# Tuning a minibinder against the UPF0122 protein ACL_0348

The target was ACL_0348, a UPF0122 protein from Acholeplasmataceae.

Target sequence: MENLEKTEYLNTLYSFYSELLTDKQQAYYTNYYHMDLTLQEIADIFDVSRNAVHTQLKNVEQILNNFEAKLKLVETSQKRSKLLDQLESTKDLKYIDELRKLDE

Starting minibinder, 92 residues: SNEGLGPAARGKFAERVLAEIVRVLASGKVDEAGARALLDKYYGDASPDDKDEYIRLVRQLIAAQRDGDDDRVTQTREELIDLLIAIHRKLQ

This is the structural model for those sequences.
């Protein structure tokens, strides 16, 4: 349960920030989180130790969190989505003004 | 769409600028002149000192990408993001 929530959040971060990762960092992330490979399988692919894979994965997770701390793109996207839902359900035009403020 | 910096979620300023700069940071194919043009397009009123620092960091990024130095690429991208945020705040 908690691992599923963590994985879903990391995948959301990845969807926003993957272009800021190097190709190698992207490959470590996708092999583990998207392809569900074990640390040893990834280690075999990259010809490194299992510990090196674990270290790289933790580094990529930290980098993704650092980008969100600075840029807040996930947070802003979630606020926009909530405001759109409120506009759709209430038809209150004040939410158009709130959407414009979020984009300033 | 869930494209990250996708156009449907686009705010007018921060998200447009980040989308363009993310492309520069990721591609490694835009030279220094192209990177300057992108900064001038969105932050043309930035001080000359901030523009010079941006170009210095772009040069570092290009060199790090050429060298295959992933740690230096990551660090330089973070420094560029910090600078762009600081420029954005000065110009609000």
């Amino acid at each position: 349960m908690e691992n599923l929530e963590k994985t879903e959040y990391l995948n959301t971060l990845y969807s926003f920030y993957s272009e800021l990762l190097t190709d190698k960092q992207q490959a470590y992330y996708t092999n583990y989180y998207h392809m569900d490979l074990t640390l040893q399988e990834i280690a075999d692919i990259f010809d490194v130790s299992r510990n090196a894979v674990h270290t790289q994965l933790k580094n990529v997770e930290q980098i993704l969190n650092n980008f969100e701390a600075k840029l807040k793109l996930v947070e802003t996207s979630q606020k926009r989505s909530k405001l759109l839902d409120q506009l759709e359900s209430t038809k209150d035009l004040k939410y158009i003004d709130e959407l414009r403020k979020l984009d300033e | 769409s869930n494209e990250g910096l996708g156009p449907a979620a686009r705010g007018k300023f921060a998200e447009r600028v980040l989308a363009e700069i993310v492309r520069v940071l990721a591609s490694g194919k835009v030279d220094e002149a192209g990177a300057r043009a992108l900064l001038d397009k969105y932050y043309g009123d930035a001080s000359p000192d901030d523009k010079d620092e941006y170009i210095r960091l772009v040069r570092q990024l290009i060199a790090a990408q050429r060298d295959g130095d992933d740690d230096r690429v990551t660090q330089t991208r973070e420094e560029l993001i910090d600078l762009l945020i600081a420029i954005h705040r000065k110009l609000q």

The site was mostly helical, built around two stretches of the target, E19 to Q25 and N59 to L73. Hydrophobic target residues, including L20, I63, F67 and L71, lay among polar ones such as T22, Q25, N66 and K70. The binder faced them with helices 1 and 4.

All structures and binding outcomes here were computed, not measured. Each step made a replacement in the parent sequence, meaning the best design up to that point, and was compared with it.

## 1. V22->A

The predicted verdict on V22->A, in binder helix 1, was neutral for binding. Valine had rested against target L20, which the shorter alanine only grazed. Elsewhere, binder E78 gained contact with target K70, perhaps offsetting that loss. The parent sequence kept valine.

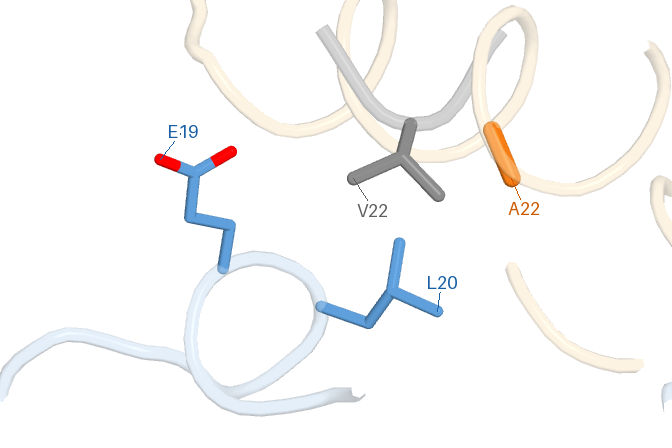
V22->A beside target E19 and L20, with the old side chain in gray, the new one in orange and target residues in blue. In every panel, a dashed line is a polar contact in that particular model; a bond that most other predictions lack is treated as absent in the text.

## 2. D70->L

The D70->L variant's affinity was estimated to be far lower than that of the parent sequence. From helix 4, the aspartate had hydrogen-bonded to target T22, a loop residue, and packed against it. A leucine side chain cannot form that bond, a likely reason for the loss, although the variant could not be placed reliably on the target. Aspartate stayed.

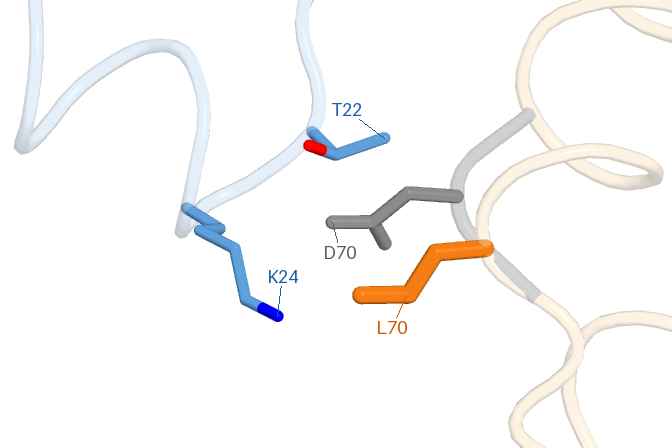
D70->L overlaid on the parent's pose, near target T22 and K24.

## 3. D70->T

For D70->T, binding was expected to be much weaker than the parent's. Again no trustworthy pose emerged. Threonine can hydrogen-bond, but it is uncharged and has a shorter reach, suggesting that polarity alone could not replace the carboxylate beside target T22. Binder D70 was retained.

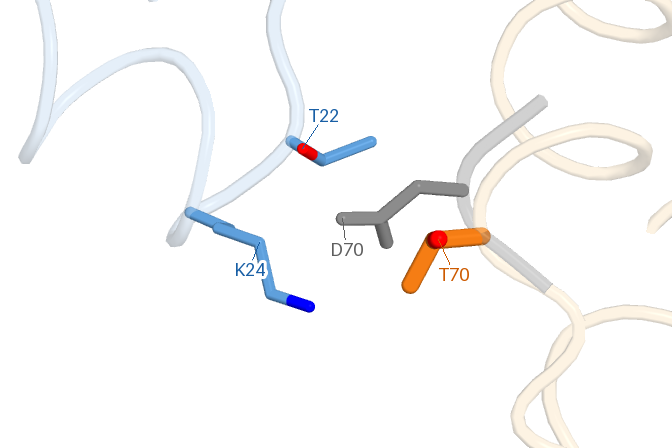
D70->T superimposed on the parent's pose, with target T22 and K24.

## 4. F13->S

With F13->S, in a binder loop, modelled binding came out far stronger than for the parent sequence. Phenylalanine had only brushed target D103, near the target's C terminus. Serine settled against D103, and their backbones formed a hydrogen bond.

That bond did not use the serine hydroxyl, so the gain may have come from removing a hydrophobic ring that suited this acidic end of the target poorly. The variant became the parent sequence.

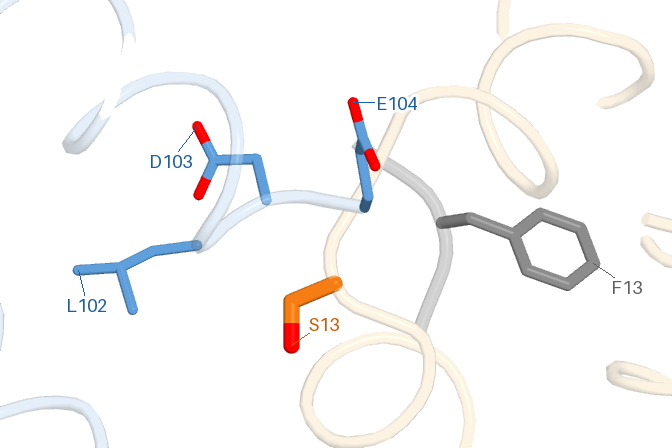
F13->S near target L102, D103 and E104, with the old binder overlaid on the new pose.

## 5. I81->D

The interface after I81->D was predicted to be much less stable. This helix 4 isoleucine had nestled against target F67, K70 and L71. The variant gave no dependable pose, but a carboxylate among those largely nonpolar surfaces would probably lose both packing and its surrounding water. The replacement was dropped.

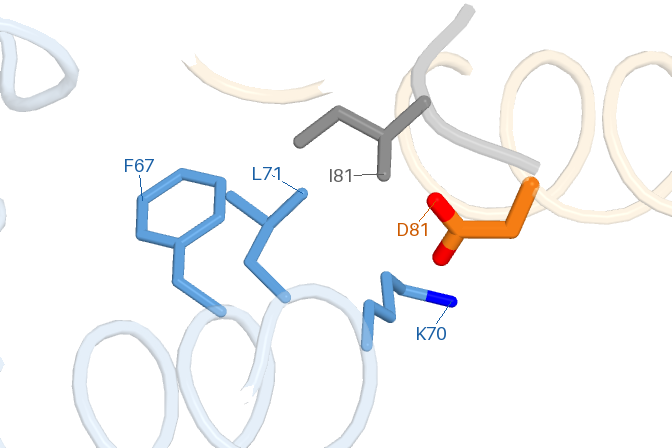
I81->D laid over the parent's pose, with target F67, K70 and L71.

## 6. I81->Y

With I81->Y applied, predicted binding was sharply reduced. Tyrosine offers ample nonpolar surface, yet its placement was also uncertain. Together with the aspartate result, this suggested that the space by target F67, K70 and L71 selected for shape as well as hydrophobicity. The binder kept I81.

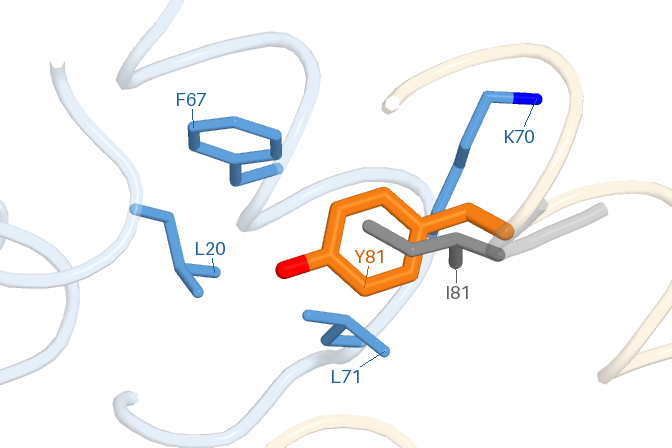
I81->Y with target L20, F67, K70 and L71.

## 7. A26->S

The computed verdict on A26->S, in helix 1, was neutral. Alanine had made glancing contact with target E19, and serine skimmed both E19 and L20, as might be expected at an interface rim. Binder R77 also picked up packing against target L20. The parent sequence was unchanged.

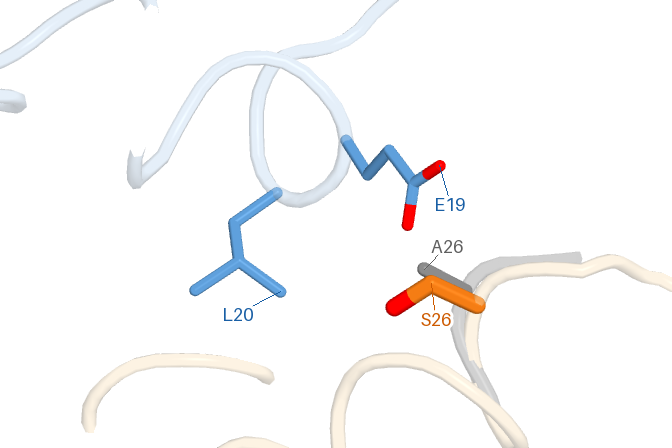
A26->S beside target E19 and L20.

## 8. E78->K

The E78->K variant's affinity was estimated to be lower than the parent's. In helix 4, glutamate had hydrogen-bonded to target N66 and leaned on target K70. Lysine still touched N66 but lost both the bond and the K70 contact, plausibly in part because the two lysines repelled each other. It was not carried forward.

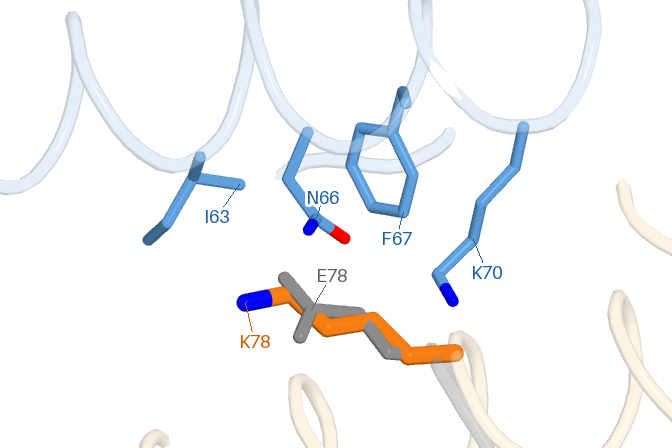
E78->K with target I63, N66, F67 and K70.

## 9. A14->S

For A14->S, in helix 1, binding was expected to be on par with the parent's. Alanine had no persistent target contact, whereas serine hydrogen-bonded to the backbone of target E104. The pose shifted, binder R77 gained packing against target L20, and binder S13 lost its backbone bond to target D103. The rearrangement apparently brought no net benefit, and alanine stayed.

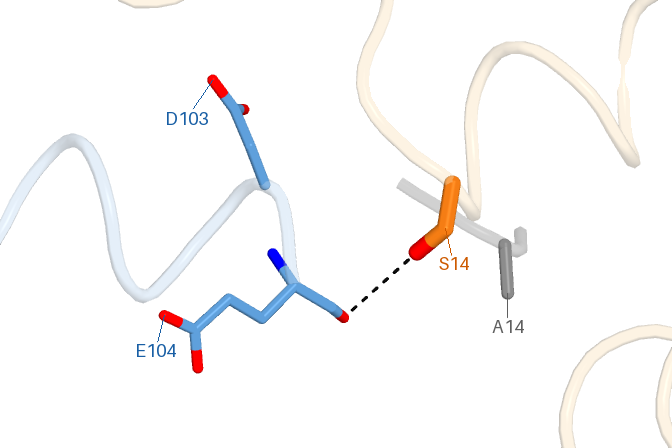
A14->S near target D103 and E104.

## 10. E78->Y

With E78->Y, computed binding came out stronger than for the parent sequence. Tyrosine preserved the hydrogen bond to target N66 and the contact with target K70, while adding packing against target N66 and F67. Its combination of a hydroxyl and a broad ring probably suited this boundary between polar and hydrophobic surface. Y78 joined S13 in the parent sequence.

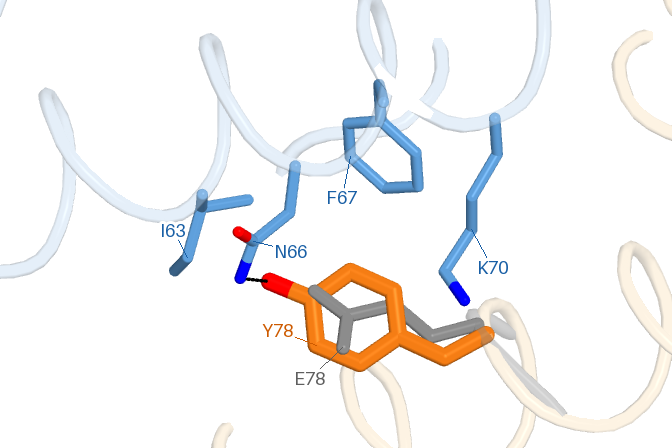
E78->Y with target I63, N66, F67 and K70.

## 11. A14->R

The modelled interface after A14->R was plausibly as stable as before. In the current parent, alanine lightly touched target E104. Arginine found no lasting partner, despite the acidic residues at that end of the target: opposite charges need not pair just because they share a neighborhood. The replacement was set aside.

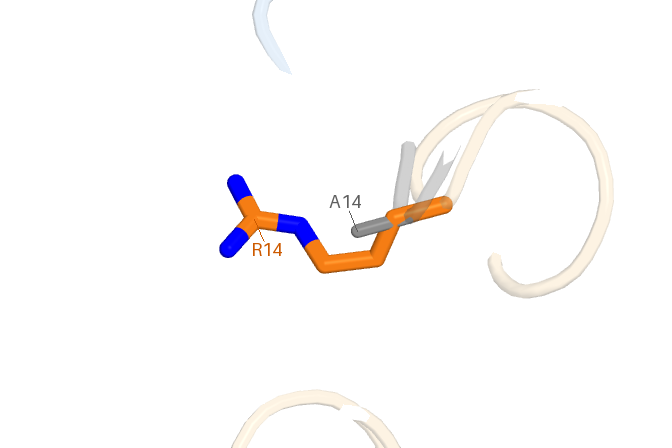
A14->R, with no target residue near enough to be drawn.

## 12. R77->L

With R77->L applied in helix 4, predicted binding was enhanced. Arginine had hydrogen-bonded to the backbone of target L20; leucine gave up that bond and packed against target F67. Partly burying a charge is costly, so a nonpolar side chain may have been the better match for this hydrophobic patch. L77 was carried forward with S13 and Y78.

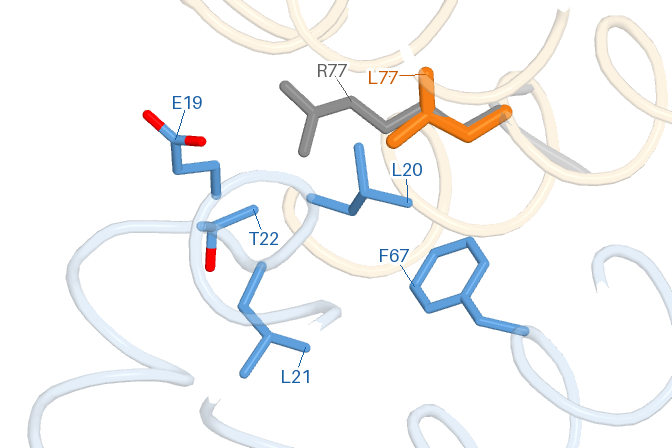
R77->L with target E19, L20, L21, T22 and F67.

## 13. R23->Q

R23->Q, in helix 1, was predicted to be neutral for binding. Arginine had lain against target E19 and formed a salt bridge with it, while glutamine rested on target L20 instead. Either the bridge contributed little, as is common near solvent, or the new contact compensated. The parent sequence kept arginine.

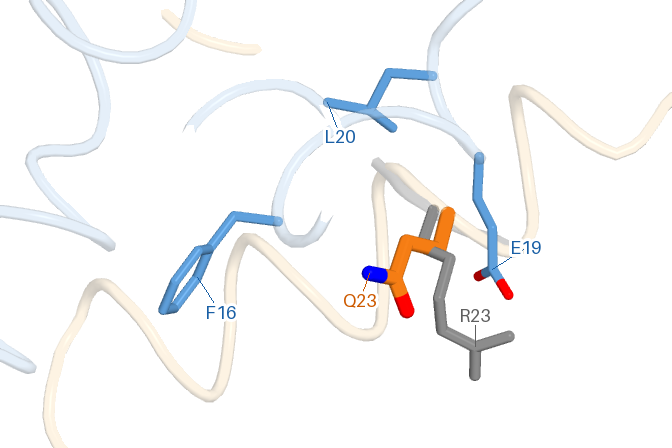
R23->Q near target F16, E19 and L20.

## 14. S13->T

The S13->T variant's affinity was estimated to be close to the parent's. Threonine stayed against target D103 but lacked the backbone hydrogen bond. This argued against that bond being the main source of the large gain in step 4. Serine remained.

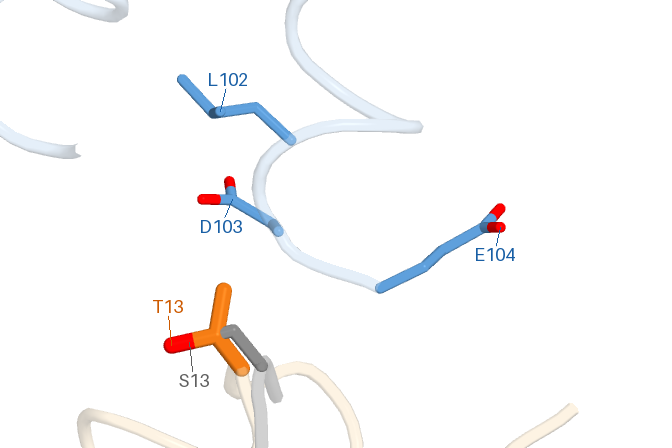
S13->T beside target L102, D103 and E104.

## 15. A19->F

For A19->F, in helix 1, expected binding was level with the parent's. Alanine had contacted target L73, and the ring reached target Y17 and L20 as well. The contacts did not explain why this broader packing brought no gain. Alanine was retained.

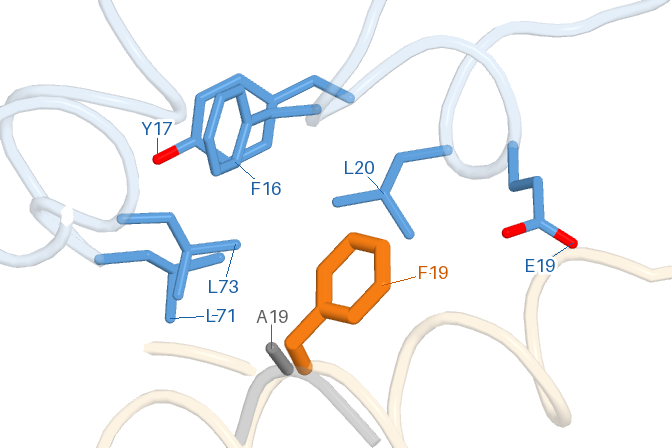
A19->F among target F16, Y17, E19, L20, L71 and L73.

## 16. S13->N

With S13->N, modelled binding came out about equal to the parent's. Asparagine kept the backbone bond to target D103 but lost the packing, the reverse of threonine. Neither interaction seemed indispensable on its own, and the parent sequence stood.

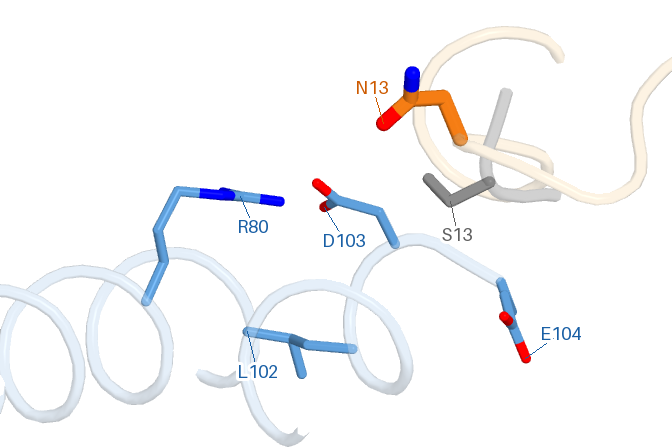
S13->N with target R80, L102, D103 and E104.

## 17. S13->R

After S13->R, the interface was computed to be about as stable as before. Arginine only grazed target D103, without the backbone bond, and binder L18 lost its contact with target L71. Since this large residue was tolerated, small size could not be the whole explanation at position 13. Polarity, or simply the absence of the phenyl ring, fitted the series better. Serine was kept.

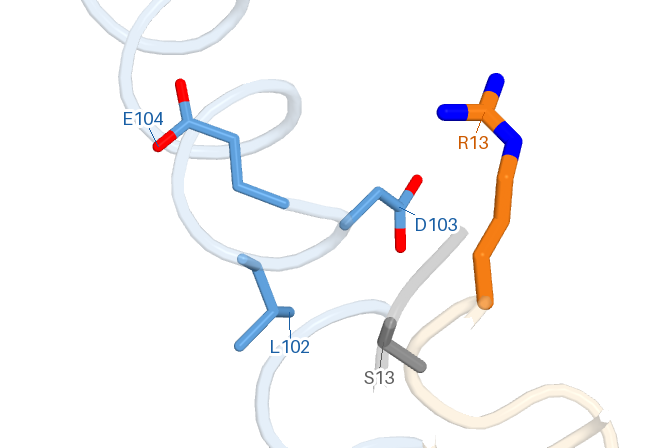
S13->R near target L102, D103 and E104.

## 18. D49->A

With D49->A applied, predicted binding was maintained. Neither side chain at this helix 3 position made sustained contact with the target, which probably explained why removing the charge mattered so little. The replacement was not adopted.

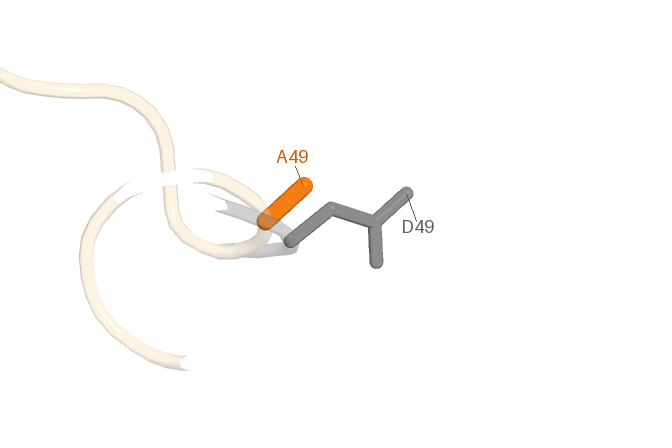
D49->A, with no target residue close enough to show.

## What the target wants from a binder

The best design was F13->S + E78->Y + R77->L. It was predicted to bind far better than the start, with a confidently modelled interface.

Final sequence: SNEGLGPAARGKSAERVLAEIVRVLASGKVDEAGARALLDKYYGDASPDDKDEYIRLVRQLIAAQRDGDDDRVTQTLYELIDLLIAIHRKLQ

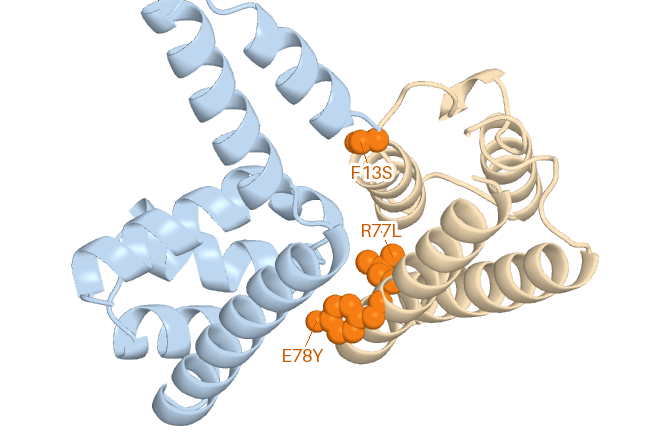
The final complex, with the target in pale blue, the binder in pale orange and side chains that differ from the start as orange spheres.

The predictions favored an interface carried by binder helix 4. They preferred aspartate at binder position 70 to bond with target T22, leucine at 77 against target F67, and isoleucine at 81 against target F67, K70 and L71. At 78 they preferred tyrosine, which both bonded to target N66 and packed on F67. Binder T74 hydrogen-bonded to target Q25 and binder D82 formed a salt bridge with target K70, though neither position was varied.

In the binder loop, position 13 accepted every polar residue tried. Helix 1 added contacts with target E19, L20, L71 and L73, but its replacements left predicted binding about the same.

The choices to avoid in the binder, according to the predictions, were leucine or threonine at 70, aspartate or tyrosine at 81, phenylalanine at 13 and, less severely, lysine at 78.